# Minibinder design review: Ureaplasma parvum UU111

The target was UU111, an uncharacterized protein from Ureaplasma parvum serovar 3. Its site consisted of an exposed strand, with helices and loops supplying hydrophobic and charged surfaces on either side.

Target sequence: MNYKYSAEEKQIIYNYILREYGQVDHIIFLSNEHIRVPIEYDILVIKKQNLQILMTFGLGAFKSHNHEENTQERAEIFLELPVDWDFNKHENMWPVHFLINIVKYSYSNHLTLKWLQTFINPSYFNKSNKIAGFLDLSWYGENSLECKINNDFFVSFYQILIIDDEELFYAKTNGIRALSKFFDDGKSRIVDLNRKSFVK

Starting 69-residue minibinder: RTKKEIYETMDKFAKEVKAIHPKVSVTIRLDDDGTWGAKVSTKVKDPKLKKKIFEEAMKIAERFREENR

The binder's second strand paired with the backbone of target I27, F29 and S31, while its second helix ran from target Y14 toward the acidic target residues E40 and D42. Below, residues belong to the binder unless identified as the target's. All structures and binding effects here were computed, not measured.

## 1. E5->I/M58->F

The pair E5->I/M58->F was predicted to be tolerated, and the starting design remained the current lead. Position 5, in the first helix, made no stable target contact with either side chain. In the second helix, F58 lay against target Y14, I27, F29 and F57 just as methionine had, suggesting that the ring added little.

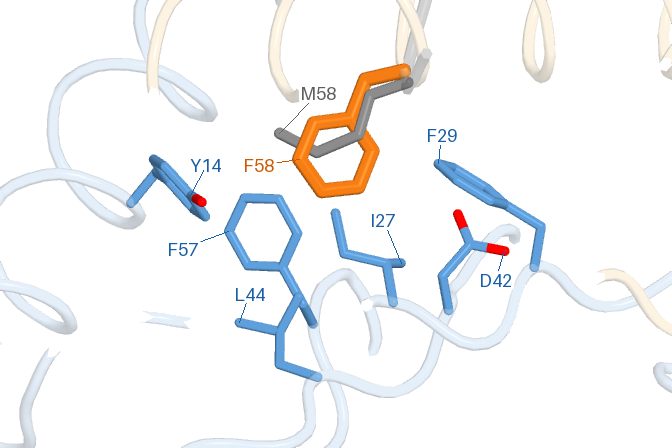
M58->F near target Y14, I27, F29 and F57, with the old side chain gray, the new one orange and target residues blue. Only one of the repeated predictions is pictured each time, with dashes for its possible hydrogen bonds; the description keeps to bonds found in a majority of the models.

## 2. D31->E

Computed binding hardly moved with D31->E, which was not kept. In the first strand, D31 had hydrogen-bonded to target H34, whereas the longer glutamate only grazed target H97. That hydrogen bond appeared dispensable.

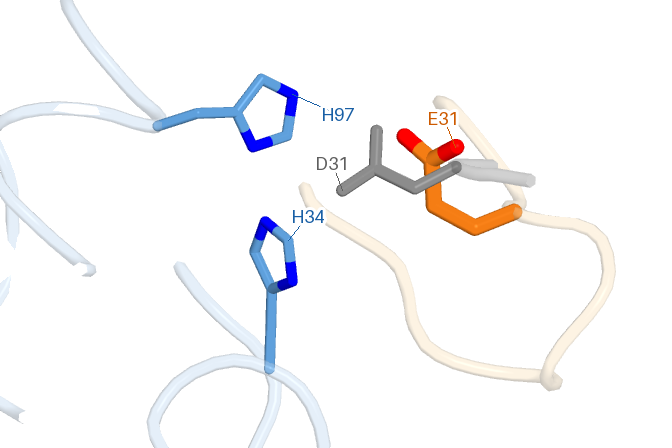
D31->E beside target H34 and H97.

## 3. R1->M/M58->F

With R1->M/M58->F, the modelled interaction got weaker, and both swaps were dropped. The N-terminal arginine's salt bridge to target E33 gave way to a marginal contact, while F58 kept the same hydrophobic partners. Since F58 had been tolerated in step 1, methionine at position 1 was the likelier cause, though it was not tested alone.

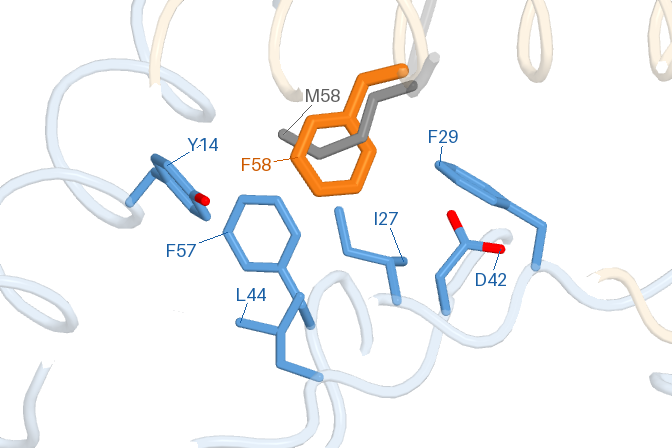
M58->F among target Y14, I27, F29 and F57.

## 4. W36->T/V40->S

W36->T/V40->S was predicted to be damaging and was set aside. Both second-strand positions kept their backbone pairing, and T36 added hydrogen bonds to target H34. However, D31 lost its bond to that histidine, and R29 lost one to the backbone of target F87. The smaller, polar side chains may have buried less hydrophobic surface, but their effects could not be separated.

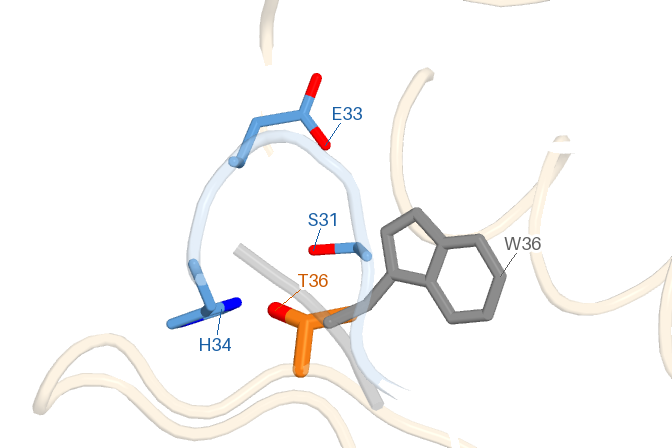
W36->T beside target S31, E33 and H34.

## 5. R1->N/V40->I

Computed binding went up with R1->N/V40->I, making this variant the current lead. N1 gave up the salt bridge to target E33, so that bridge was evidently not essential. I40 still paired with the backbone of target I27. Packing around target F29 shifted from positions 40, 57 and 58 to W36, A38 and R65. This rearrangement may have helped, but neither swap could be credited individually.

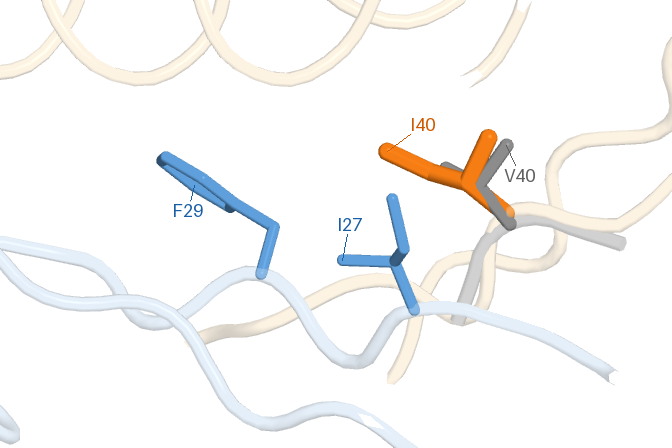
V40->I beside target I27 and F29.

## 6. A38->Y/R65->M

The A38->Y/R65->M variant was expected to be a far weaker binder and was discarded. In the second strand, A38 had paired with and rested against target F29. From the second helix, R65 had formed salt bridges to target E40 and D42 and a hydrogen bond to the backbone of target L30. The variant could not be placed reliably on the target, so crowding by tyrosine and loss of arginine's contacts remained only possible explanations.

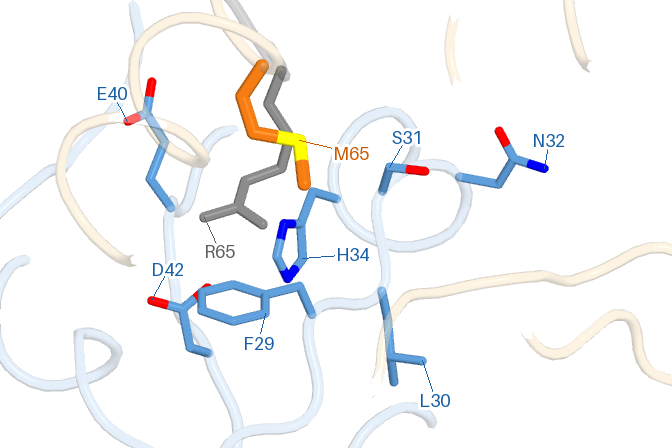
R65->M with target F29, L30, N32, E40 and D42.

## 7. G37->S

On its own, G37->S was predicted to be advantageous, and it joined the current lead. Glycine had lightly brushed target F29 and H34; serine added equally faint contacts with target I28, L30 and M93. These hardly explained the gain. Serine may instead have steadied the second strand, since it is less flexible than glycine.

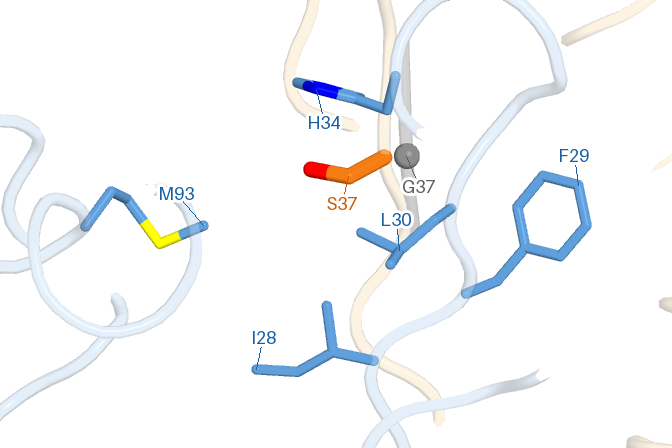
G37->S near target I28, F29, L30, H34 and M93.

## 8. K39->Y/A61->K

After K39->Y/A61->K, computed binding went down sharply, and neither swap was retained. Position 39, in the second strand, exchanged target H26 for target I28, F87 and M93. In the second helix, K61 kept alanine's contact with target F29 and gained a salt bridge to target D42, but approached the positive target K10. Repulsion or crowding could have outweighed the new contacts, as W36 and A38 both lost their packing against target F29.

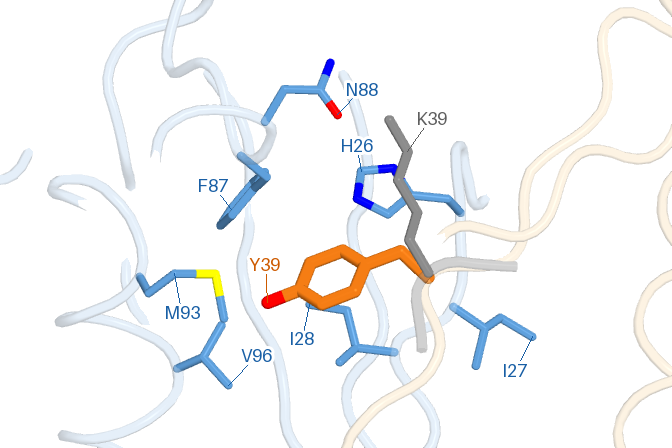
K39->Y near target H26, I28, F87 and M93.

## 9. M58->L/R65->Q

M58->L/R65->Q left the modelled interaction about the same, so the current lead stood. Leucine preserved the contacts with target Y14, I27 and F57. Glutamine lost the salt bridges to target E40 and D42, but kept the hydrogen bond to the backbone of target L30 and added one to that of target Y41. Hydrogen bonding may therefore have mattered more than charge at position 65.

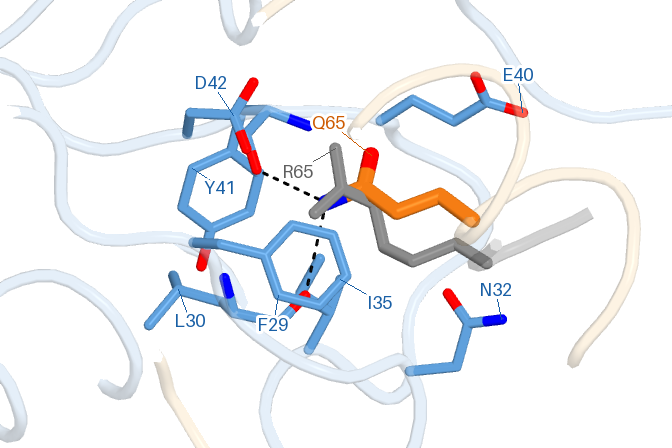
R65->Q with target L30, E40, Y41 and D42.

## 10. W36->V

The modelled interaction got weaker with W36->V, and tryptophan stayed. W36 had covered target F29 and S31 and paired with the latter's backbone. Valine lost these contacts, leaving a hydrogen bond from its backbone to target H34. The large ring plausibly helped seat this end of the strand.

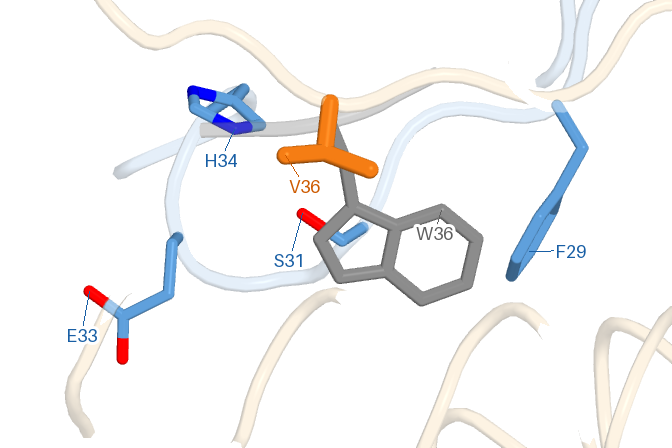
W36->V near target F29, S31, E33 and H34.

## 11. T35->A/K39->L

Computed binding went up slightly with T35->A/K39->L, and both second-strand swaps entered the current lead. A35 touched target E33 and H34 as threonine had. L39 retained lysine's contact with target H26 and also reached target I28 and F87. That added hydrophobic packing was a reasonable explanation, although leucine was not tested separately.

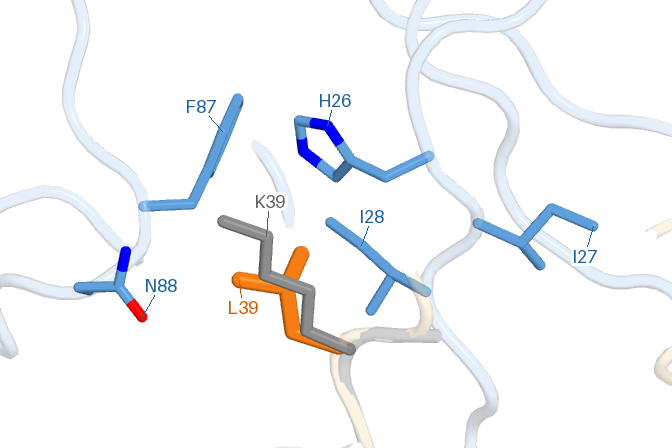
K39->L beside target H26, I28 and F87.

## 12. I40->V

The reversal I40->V was predicted to be tolerated, with no clear gain, so isoleucine was kept. Valine maintained the pairing with target I27 and regained contact with target F29, while W36 and A38 lost theirs. Either branched hydrophobic residue seemed adequate here, a further reason not to assign the result of step 5 to isoleucine alone.

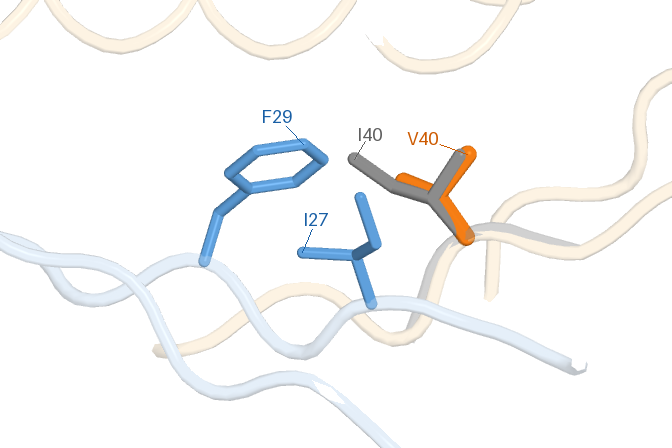
I40->V beside target I27 and F29.

## 13. M58->F/A61->N

M58->F/A61->N was expected to give a weaker binder and was not carried forward. F58 added target F29 to its partners, and N61 added a hydrogen bond to target D42. Meanwhile, W36 and A38 lost their packing against target F29, though that had also happened harmlessly in step 12. Together with steps 1 and 8, the result suggested that a larger, polar residue fitted poorly at position 61.

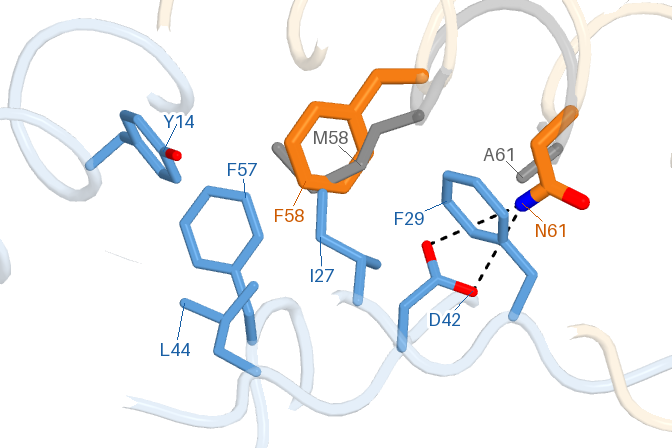
M58->F/A61->N near target Y14, F29, D42 and F57.

## 14. E55->D/R65->F

The second-helix pair E55->D/R65->F was predicted to be damaging, leaving the current lead unchanged. The shorter D55 traded packing against target Y14 for a hydrogen bond to target Q11. F65 still touched target N32, I35 and E40, but its ring could form neither the salt bridges nor the bond to target L30 that glutamine had preserved. Either swap could have contributed.

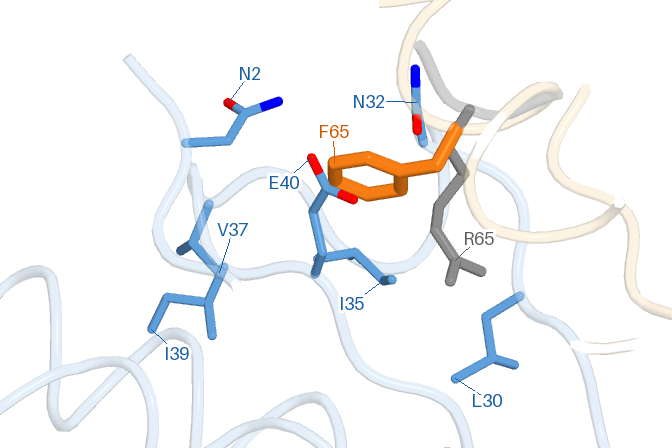
R65->F near target L30, N32, I35 and E40.

## 15. R29->Q

With R29->Q, computed binding held roughly level, and arginine was retained. From the first strand, glutamine still bonded to the backbone of target F87 and touched target M93, but lost contact with target N88 and H90. A new salt bridge between K50 and target D25 may have compensated.

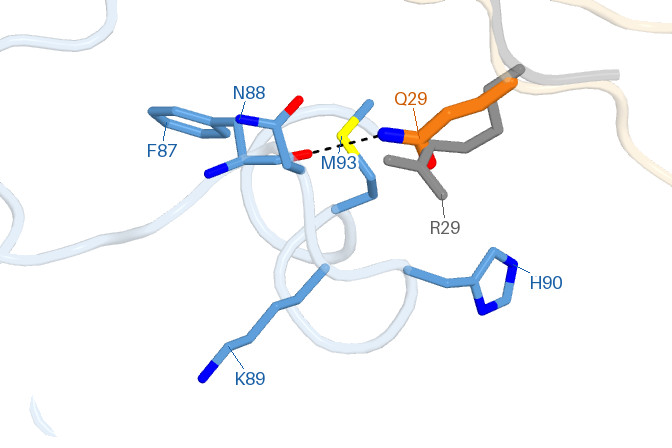
R29->Q beside target F87, N88, H90 and M93.

## 16. W36->V

Repeated with A35 and L39 in place, W36->V made the modelled interaction slightly weaker and was not adopted. Valine again lost the packing against target F29 and S31, and L39 lost contact with target H26 and I28. This time the backbone bonds to target S31 survived, perhaps explaining the milder penalty.

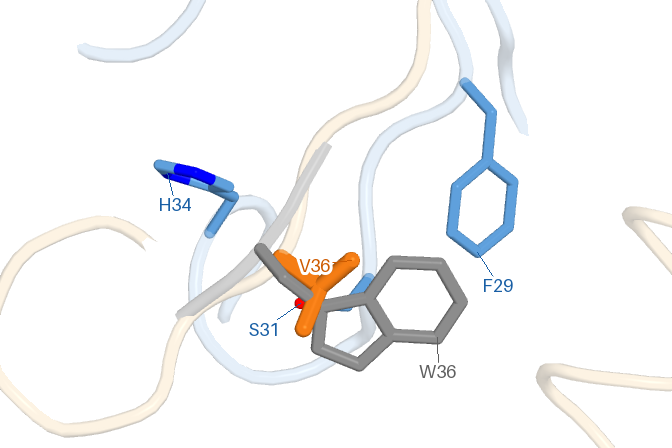
W36->V near target F29, S31 and H34.

## Final design and target preferences

The best design came from step 11 and carried R1->N/T35->A/G37->S/K39->L/V40->I. It had a confidently modelled interface and was expected to be a much stronger binder than the start.

Final sequence: NTKKEIYETMDKFAKEVKAIHPKVSVTIRLDDDGAWSALISTKVKDPKLKKKIFEEAMKIAERFREENR

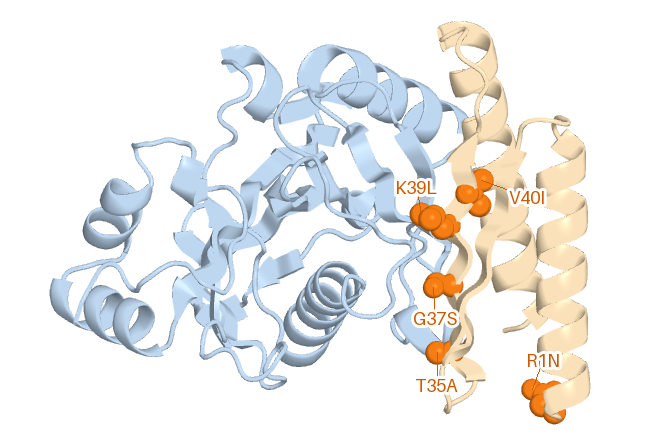
The final complex, with the target pale blue, the binder pale orange and side chains that differ from the start as orange spheres.

The predictions favored a strand pairing with target S31, F29 and I27 through binder positions 36, 38 and 40. Its preferred side chains were a large tryptophan at 36, serine over glycine at 37, and isoleucine or valine at 40. The best design also had a small alanine at 38 and a leucine at 39 reaching target I28 and F87.

In the second helix, the predictions favored a hydrophobic residue at 58, where methionine, leucine and phenylalanine were all accommodated, along with alanine at 61. At 65, arginine or glutamine could donate a hydrogen bond to the backbone of target L30. F13, K51, F54 and E62 also supported the modelled interface but were never varied.

The clearest thing to avoid was a smaller residue at 36. Paired swaps argued more tentatively against methionine at 1, tyrosine at 38 or 39, serine at 40, aspartate at 55, larger polar residues at 61 and nonpolar residues at 65.